Side-chain swaps in a nanobody against holo-[acyl-carrier-protein] synthase

An arginine-rich surface poses a chemical problem: its charges are well solvated, and a partner must make up for the water it displaces. The site on this gammaproteobacterial holo-[acyl-carrier-protein] synthase is such a surface, mostly helical, with greasy side chains among the charges. All structures and binding effects here are computed rather than measured, and may be mistaken.

Target sequence: MIVGLGNDLIRVSRIERVLARHGQRFIDRLLTDEERATLPAGARRANRMAKSFAAKEALVKALGCGFRDIDHRDCGVGRSEIGAPSLRFSPAVQALLRQRGISRTHLALTDDGDWVLATVILERD

Starting nanobody: QVQLQESGGGLVQAGGSLRLSCAASGSISSFFNMTWYRQAPGKQREWVATMYGSGRADYASSVEGRFTLSRDNAKNTVYLQMNSLKPEDTAVYYCNLLRGLDDYWGQGTQVTVSS

Predicted structure:
Amino acid sequence: MIVGLGNDLIRVSRIERVLARHGQRFIDRLLTDEERATLPAGARRANRMAKSFAAKEALVKALGCGFRDIDHRDCGVGRSEIGAPSLRFSPAVQALLRQRGISRTHLALTDDGDWVLATVILERD
Amino acid sequence: QVQLQESGGGLVQAGGSLRLSCAASGSISSFFNMTWYRQAPGKQREWVATMYGSGRADYASSVEGRFTLSRDNAKNTVYLQMNSLKPEDTAVYYCNLLRGLDDYWGQGTQVTVSS
């Protein structure tokens, strides 16, 4: 049973502007250690950060909350065994999901030019 | 729109203390990352500390152990307690709220530490 749906559409150029103003502090606010470890250099960096940002925004929209109880670093974008994007959660977010009876999460990401779209679906058994 | 207002700056002798406040008002539905920056004359803006929505805080190495963040969620206010102040801490202190990708800045509050 689907109990949450959220999406977020953003421009990579907006990420680039925040990077220009805040530099490494924005990276450290947004990305988990795992995400930073695989962050590409150069031109692909902002696209990867845009995907991570959109996924985290879509998640909190699907939960019906803001970043009050969840920091951007409490979740991360990883890959499944077959290479599909997936969400990873801190212990605190895992507990929140269990409290709400959420048993499965789904993440889809796409981009075209400057645009990135993330969609998150939350399921209960 | 979000509006930010800093307060609590002033003149203090070295070794003294000040508490800065950053109050957020306007259309805020959830608490967010609030960051203190400072800028001395002729220098680039320097990151000082960040309070995350979870209540976690990070500090620049130059202020760690001397500065402490706290917050009052009911007032949408973050506080920066500054102890053992040094002349090098003299700057205009700005609070920043990054809500999503939108930046909001206060007007700044002057902190002057005399020797």
């Amino acid at each position: 049973m689907i109990v949450g749906l959220g999406n977020d559409l953003i421009r990579v150029s907006r990420i680039e502007r925040v990077l220009a103003r805040h530099g490494q502090r924005f990276i450290d606010r947004l990305l988990t250690d795992e995400e930073r470890a695989t962050l590409p250099a150069g031109a692909r960096r902002a696209n990867r950060m845009a995907k991570s940002f959109a996924a985290k925004e879509a998640l909190v929209k699907a939960l019906g909350c803001g970043f009050r109880d969840i920091d951007h670093r409490d979740c991360g974008v990883g890959r499944s065994e077959i290479g599909a994007p997936s969400l990873r959660f801190s212990p605190a977010v895992q507990a929140l999901l269990r409290q709400r009876g959420i048993s499965r999460t789904h993440l889809a990401l796409t981009d075209d030019g400057d645009w990135v779209l993330a969609t998150v679906i939350l399921e209960r058994d | 729109q979000v509006q930010l207002q800093e307060s609590g700056g002033g003149l203090v002798q070295a070794g003294g203390s000040l508490r800065l406040s950053c109050a957020a008002s306007g259309s805020i539905s959830s608490f967010f990352n609030m960051t203190w920056y400072r800028q001395a004359p002729g220098k680039q803006r320097e990151w000082v500390a960040t309070m995350y929505g979870s209540g976690r805080a990070d500090y620049a190495s130059s202020v760690e152990g001397r500065f402490t963040l706290s917050r009052d969620n009911a007032k949408n206010t973050v506080y920066l307690q500054m102890n053992s102040l040094k002349p090098e801490d003299t700057a205009v202190y700005y609070c920043n709220l990054l809500r999503g990708l939108d930046d909001y800045w206060g007007q700044g509050t002057q902190v002057t530490v005399s020797s």

Numbering is sequential along each chain, not by an antibody scheme. Every swap is in the binder, and each variant is built from and compared with the best design so far.

1. Glutamine goes in place of Arg56 and tryptophan in place of Asp102, which form salt bridges with target Asp71 and Arg14, respectively. Introducing these swaps lowers the predicted affinity. The pose shifts, Gln56 finds no lasting partner, and Trp102 only grazes Arg14. Lost charge pairing is a likely cause, though the swaps cannot be separated.

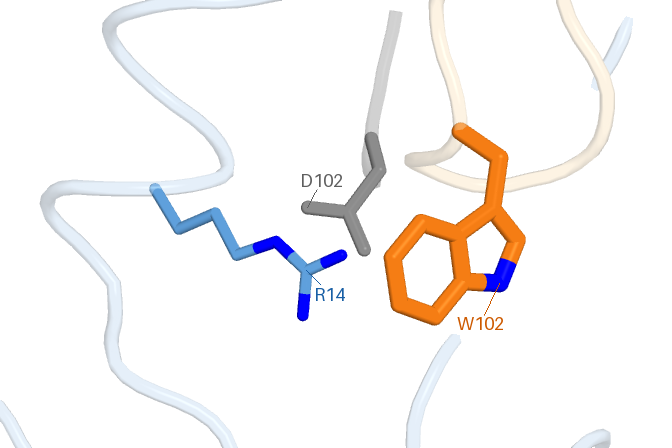
Tryptophan in place of Asp102 beside target Arg14, with the old side chain gray, the new one orange and target residues blue. These views use one predicted model apiece and draw its polar contacts as dashes; some don't hold up in repeat predictions, and the text doesn't count them.

2. Glutamate goes in place of Asp103, which pairs with target Arg21 and hydrogen-bonds to target His22. This swap appears unfavorable to predicted binding. Glu103 keeps those polar links, but binder Tyr37 loses its hydrogen bond to target Arg29 and binder Trp105 leaves His22. In this setting, the longer acid may displace its neighbors.

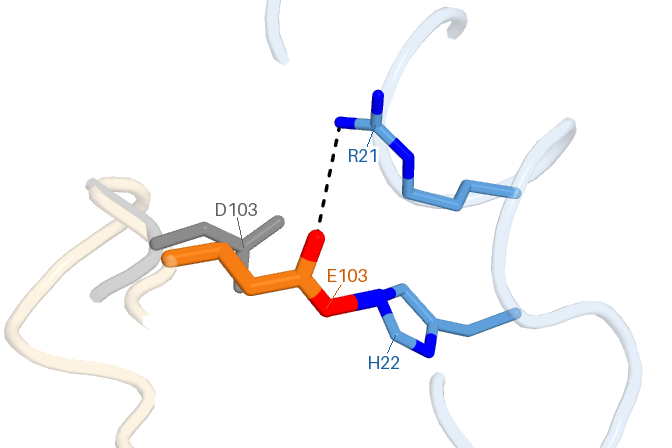
Glutamate in place of Asp103, with target Arg21 and His22.

3. Alanine in place of Ser54 and serine in place of Arg56 alter CDR2 residues that hold target Asp71 by hydrogen bonds and a salt bridge. This sequence is predicted to bind more loosely. Ala54 retains only the backbone bond and Ser56 leaves Asp71, suggesting that this pose relies on polar partners for the acid.

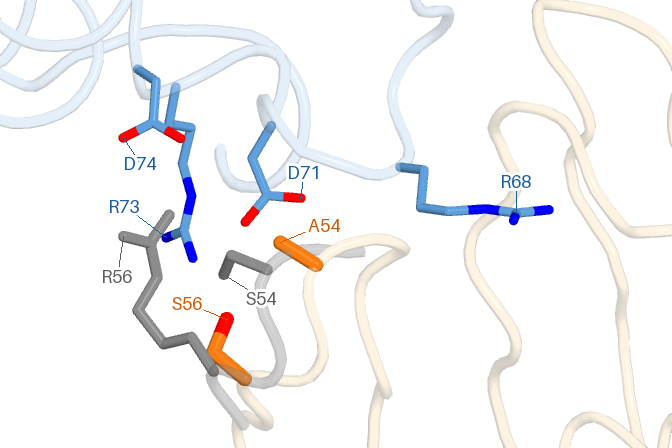
Alanine in place of Ser54 and serine in place of Arg56, with target Arg68, Asp71, Arg73 and Asp74.

4. Glycine goes in place of Ser30, a CDR1 residue resting against target Gly66. The variant is modelled as about as good a binder as the best design so far. Gly30 brushes target Phe67, and binder Phe31 meets target Glu57. The serine probably contributes little, but the swap is not kept.

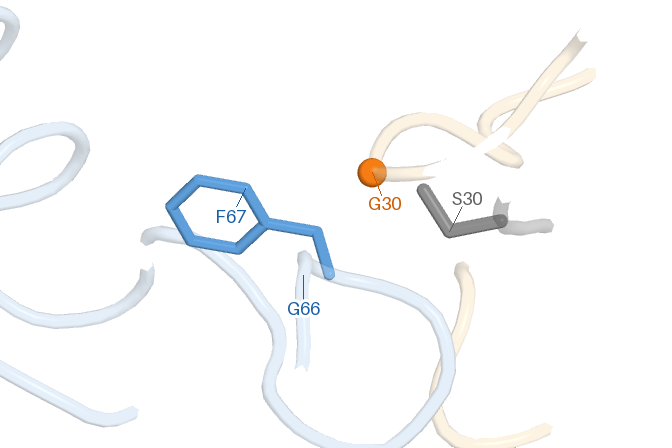
Glycine in place of Ser30 near target Gly66 and Phe67, with the old binder overlaid on the new pose.

5. Tryptophan goes in place of Asp103, the partner of target Arg21 and His22. Introducing it leaves the predicted affinity about level. In a shifted pose, Trp103 hydrogen-bonds to His22 and lies against target Arg25, Phe26 and Arg29, while binder Asn33 gains hydrogen bonds around target Asp71. These gains may offset the lost salt bridge. The starting design stands.

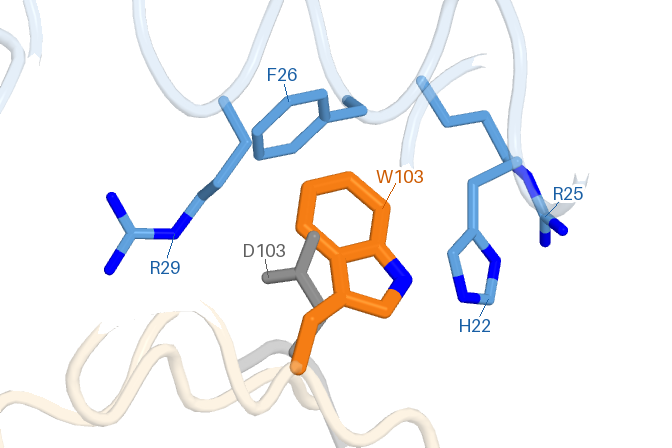
Tryptophan in place of Asp103 with target His22, Arg25, Phe26 and Arg29, the old binder overlaid on the new pose.

6. Phenylalanine goes in place of Leu101, which nestles in CDR3 against target Arg14, Ile15, Val18, Phe26 and Phe53. The swap appears strongly unfavorable to predicted binding. No reliable pose emerges, so new contacts cannot be read. Plausibly, a rigid ring does not fit the hollow that leucine fills.

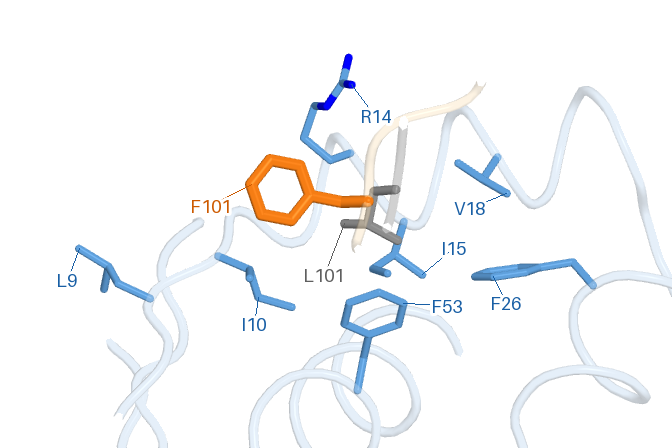
Phenylalanine in place of Leu101, with target Leu9, Ile10, Arg14, Ile15, Val18, Phe26 and Phe53.

7. This variant has leucine in place of Asn33, serine in place of Tyr52 and glutamate in place of Asp103. Asn33 skims target Arg29, Tyr52 covers Arg29 and Asp71, and Asp103 holds target Arg21 and His22. The sequence is predicted to bind more tightly and becomes the best design so far. Leu33 leans on Arg29, Ser52 hydrogen-bonds to Asp71, and Glu103 keeps the polar links. Binder Phe32 now reaches target Phe26, Arg29 and Leu30. Since glutamate alone was unfavorable, the gain probably involves the other swaps and this new nonpolar contact.

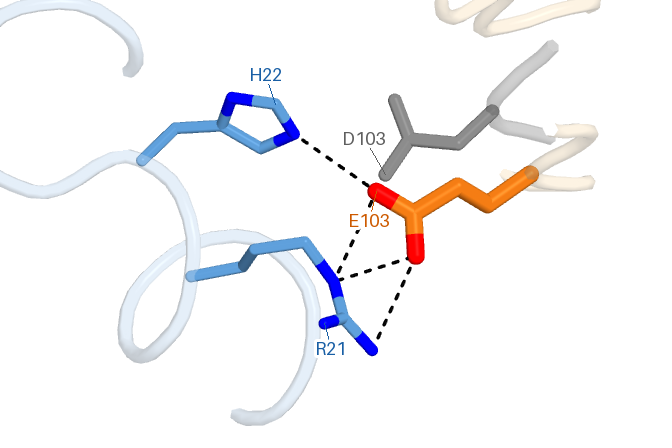
Glutamate in place of Asp103, with target Arg21 and His22.

8. Leucine goes in place of both Phe32 and Arg99. Phe32 touches target Phe26, Arg29, Leu30, Phe53 and His72, while Arg99 has no lasting partner. The variant is a better predicted binder, and both swaps are carried forward. The pose shifts: Leu32 stays against Phe26, Arg29 and His72, and the backbone of binder residues 31 and 32 hydrogen-bonds to Arg29. Leu99 remains unengaged. A smaller side chain may let CDR1 settle, and shedding a positive charge may suit this cationic site.

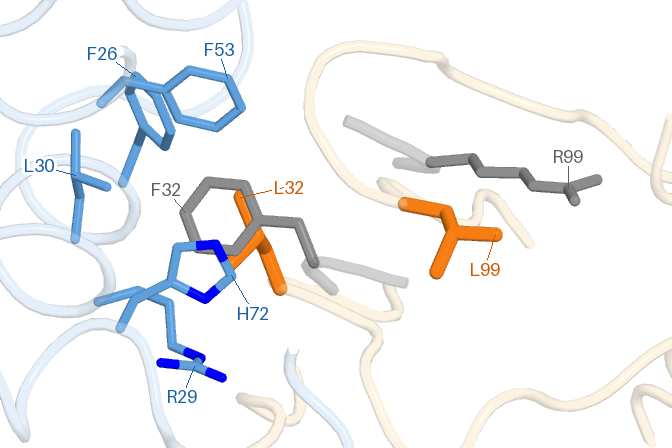
Leucine in place of Phe32 and of Arg99, with target Phe26, Arg29, Leu30, Phe53 and His72.

9. Histidine goes in place of Leu32, which sits against target Phe26, Arg29 and His72, and valine in place of Ser54, which grazes Arg29. Introducing them sharply lowers the predicted affinity. His32 keeps only His72, the backbone bonds to Arg29 vanish, and Val54 meets target Arg68, Ile70 and Asp71. The polar ring may suit leucine's niche poorly, or valine may draw the binder away.

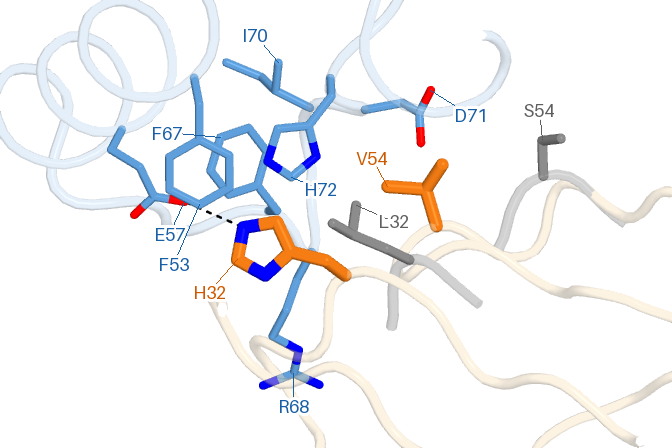
Histidine in place of Leu32 and valine in place of Ser54, with target Phe53, Glu57, Phe67, Arg68, Ile70, Asp71 and His72.

10. Phenylalanine goes in place of Leu33, now lodged among target His22, Arg25, Phe26 and Arg29, and asparagine in place of Ser52, which skims Arg29. The pair appears unfavorable to predicted binding. Phe33 keeps the same neighbors and Asn52 rests against Arg29, but binder Leu98 and Leu101 lose Phe26. The added bulk may lever CDR3 away.

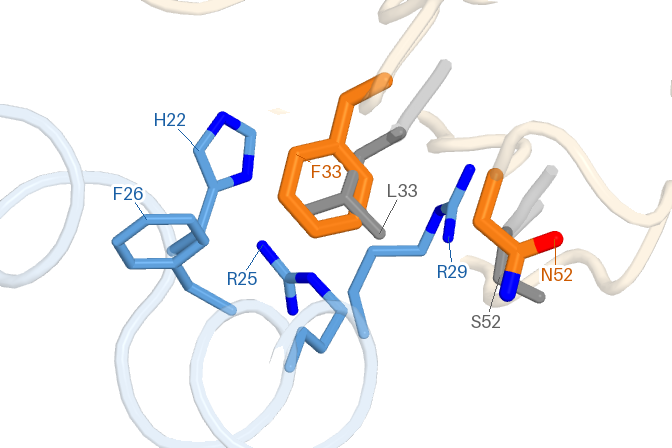
Phenylalanine in place of Leu33 and asparagine in place of Ser52, with target His22, Arg25, Phe26 and Arg29.

11. Glutamine goes in place of Thr50, which lies against target Arg25, and glutamate in place of Asp58, which brushes it. This sequence is predicted to bind far more loosely. Gln50 still meets Arg25, Glu58 has no stable partner, and binder Leu33 loses target Phe26. Crowding is possible, but these modest changes hardly explain so large a loss.

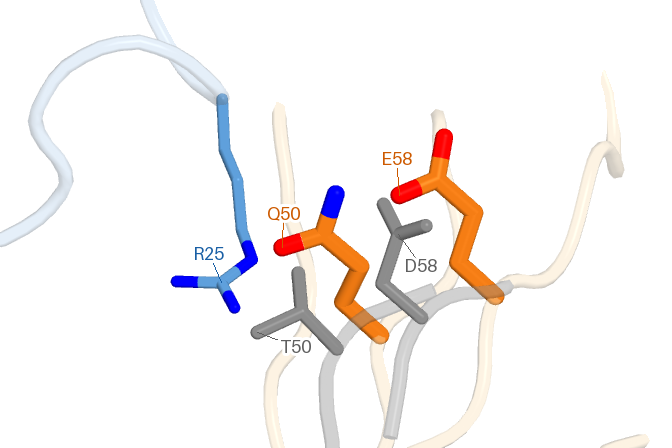
Glutamine in place of Thr50 and glutamate in place of Asp58, with target Arg25.

12. Leucine goes in place of Ala57, a CDR2 residue with no persistent target contact. The variant is a better predicted binder and becomes the best design so far. Leu57 is equally unengaged, so the contacts do not explain the gain.

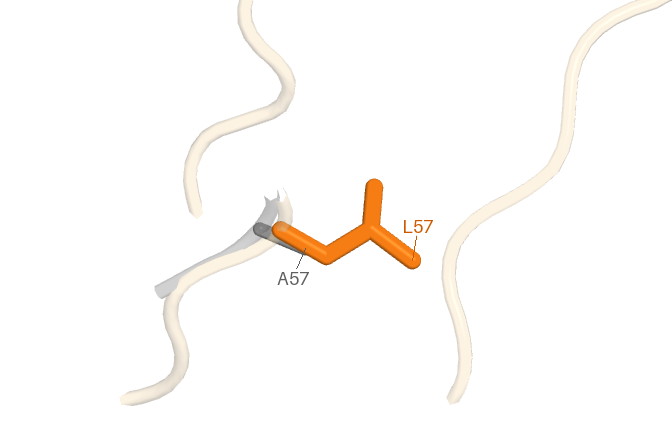
Leucine in place of Ala57, with no target residue near enough to draw.

13. This variant has leucine in place of Phe31, tyrosine in place of Leu32 and serine in place of Arg56. Phe31 grazes target Arg29, Leu32 holds Arg29 and His72, and Arg56 now pairs with target Asp28. Introducing these swaps lowers the predicted affinity. Leu31 bonds to Arg29 through its backbone, and Tyr32 adds target Phe26, Leu30 and Phe53 and a hydrogen bond to His72. However, Ser56 leaves Asp28 and binder Leu33 loses Arg29, so the large ring may gain contacts at its neighbor's expense.

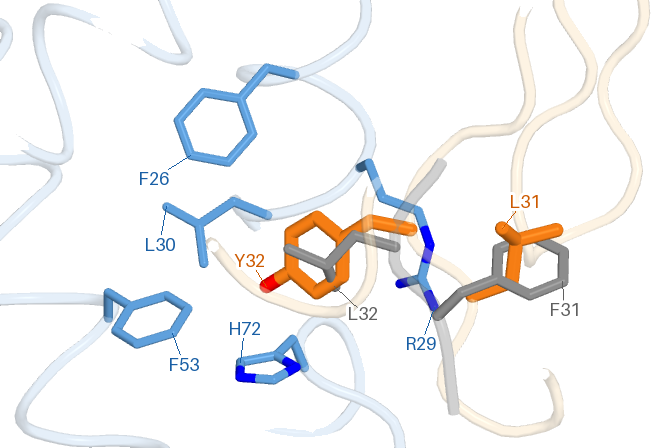
Tyrosine in place of Leu32 and leucine in place of Phe31, with target Phe26, Arg29, Leu30, Phe53 and His72.

14. Here the swaps are tyrosine in place of Ser30, isoleucine in place of Leu98 and methionine in place of Leu101. Ser30 skims target Phe67, while the leucines share the patch around target Ile15, Val18, Phe26 and Phe53. The combination appears strongly unfavorable to predicted binding. Tyr30 meets target Phe67 and Arg68, Ile98 trades Phe26 for His22, and Met101 extends to target Ile10. Shape may matter more here than greasiness, though no swap is isolated.

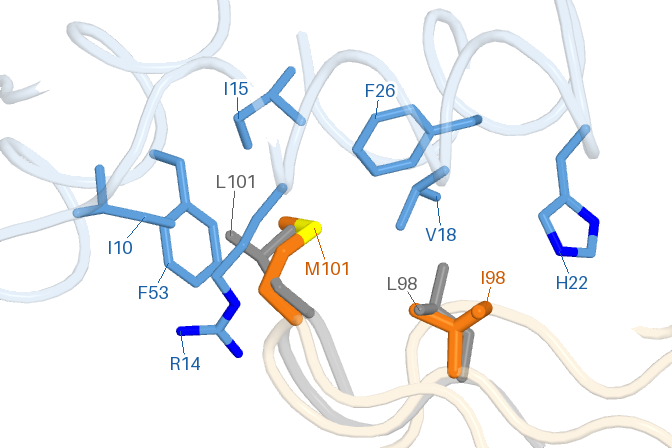
Methionine in place of Leu101 and isoleucine in place of Leu98, with target Ile10, Arg14, Ile15, Val18, His22, Phe26 and Phe53.

15. Histidine goes in place of Arg56, the partner of target Asp28. The sequence is predicted to bind about as tightly and is not adopted. His56 makes no lasting contact, but binder Asp58 pairs with target Arg25, perhaps compensating for the lost salt bridge.

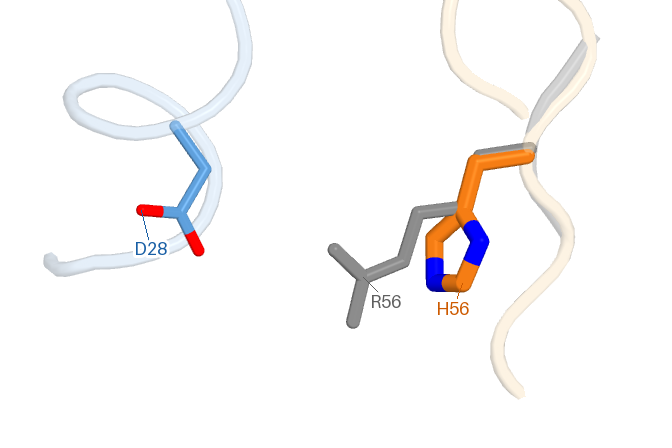
Histidine in place of Arg56, with target Asp28.

16. Histidine goes in place of Leu98, which covers target Val18 and Phe26, and tryptophan in place of Gly100, which brushes target Phe53. The variant is a far worse predicted binder. The pose shifts as His98 hydrogen-bonds to target Arg21 and His22, and Trp100 settles among target Phe26, Arg29, Leu30, Phe53 and His72. Binder Leu32 loses its hold on Arg29 and His72, suggesting that the indole competes for its space.

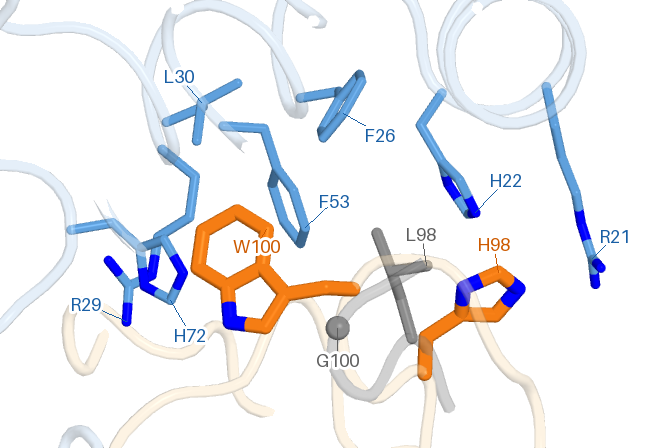
Tryptophan in place of Gly100 and histidine in place of Leu98, with target Arg21, His22, Phe26, Arg29, Leu30, Phe53 and His72.

17. This variant has asparagine in place of Leu33, methionine in place of Leu98 and leucine in place of Glu103. The old leucines flank target Phe26, and Glu103 holds target Arg21 and His22. Introducing the swaps lowers the predicted affinity. In a different pose, Asn33 hydrogen-bonds to target Ile70 and Asp71, Met98 meets Arg29, Phe53 and His72, and Leu103 meets His22, Phe26 and Arg29. Changing these anchors together probably undoes the earlier fit.

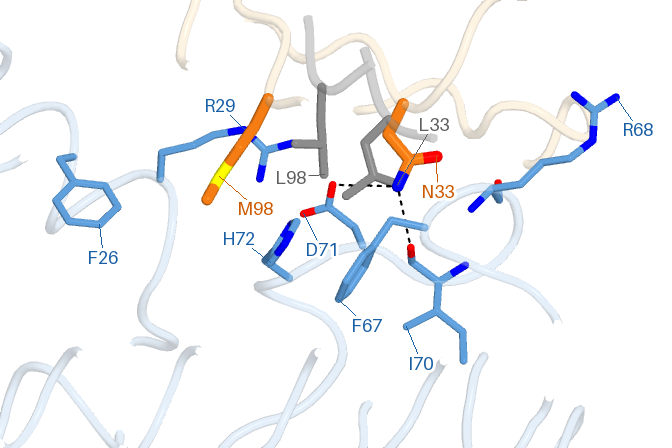
Asparagine in place of Leu33 and methionine in place of Leu98 with target Phe26, Arg29, Phe67, Arg68, Ile70, Asp71 and His72, the old binder overlaid on the new pose.

18. Tryptophan goes in place of Gly100, beside target Phe53, and tyrosine in place of Asp102, the partner of target Arg14. The pair appears unfavorable to predicted binding. Trp100 reaches target Ile10, Phe53 and Glu57, and Tyr102 hydrogen-bonds to Arg14. These contacts may not repay the lost salt bridge and glycine's backbone freedom.

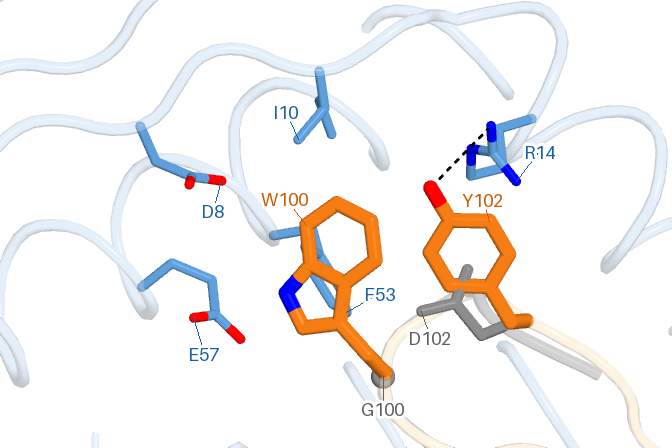
Tryptophan in place of Gly100 and tyrosine in place of Asp102, with target Asp8, Ile10, Arg14, Phe53 and Glu57.

19. The swaps are threonine in place of Asp58, aspartate in place of Asn96 and alanine in place of Gly100. The old residues lightly touch target Arg25, Arg21 and His22, and Phe53, respectively. This sequence is predicted to bind more loosely. Asp96 gains a salt bridge to Arg21, while Thr58 and Ala100 remain marginal. The contacts do not explain the loss, though the loop may need its glycine.

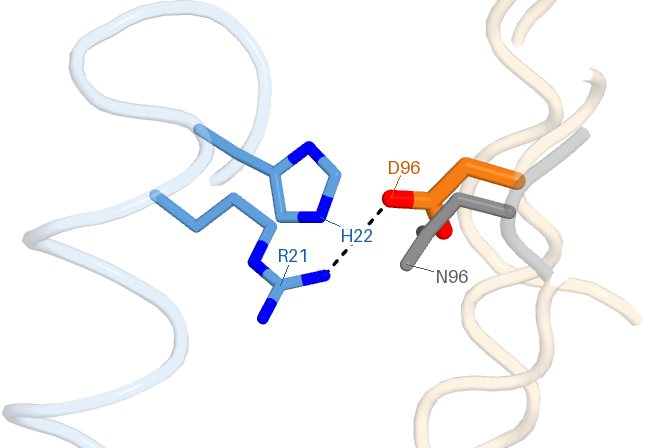
Aspartate in place of Asn96, with target Arg21 and His22.

The best design overall is variant 12, which carries Leu32, Leu33, Ser52, Leu57, Leu99 and Glu103. Its interface is modelled with confidence, and its predicted binding is far better than that of the start.

Final nanobody: QVQLQESGGGLVQAGGSLRLSCAASGSISSFLLMTWYRQAPGKQREWVATMSGSGRLDYASSVEGRFTLSRDNAKNTVYLQMNSLKPEDTAVYYCNLLLGLDEYWGQGTQVTVSS

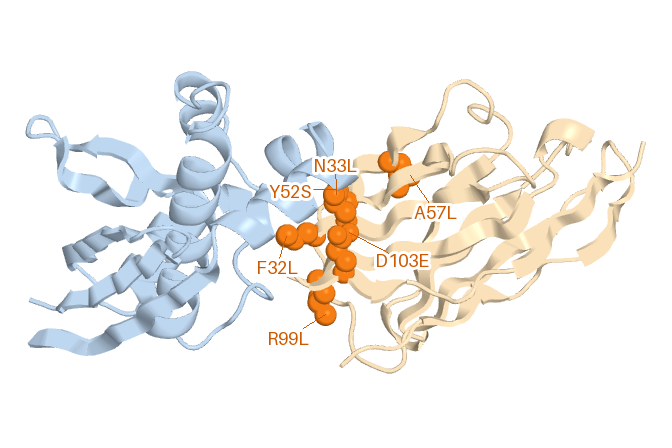
The whole final complex, with the target pale blue, the binder pale orange and side chains that differ from the start as orange spheres.

The predictions favor a core of leucines bordered by acids. Binder Leu98 and Leu101 cover target Ile15, Val18, Phe26 and Phe53, while Leu32 and Leu33 hold the region around target Arg29, aided by a backbone hydrogen bond. Binder Asp102 and Glu103 pair with target Arg14 and Arg21, although glutamate is favored only alongside other swaps. Binder Trp47 and Thr50 support target Arg25, and Trp105 rests against Arg21. Leucine at binder position 57 helps without evident contact, whereas the salt bridge from Arg56 seems dispensable in the final pose.

The predictions most clearly disfavor phenylalanine at binder position 101. On the weaker evidence of combined swaps, they also argue against rings at 32 and 33, longer side chains at 50 and 58, and replacing Leu98, Gly100 or Asp102. Extra contacts seem to help little when they displace the leucines.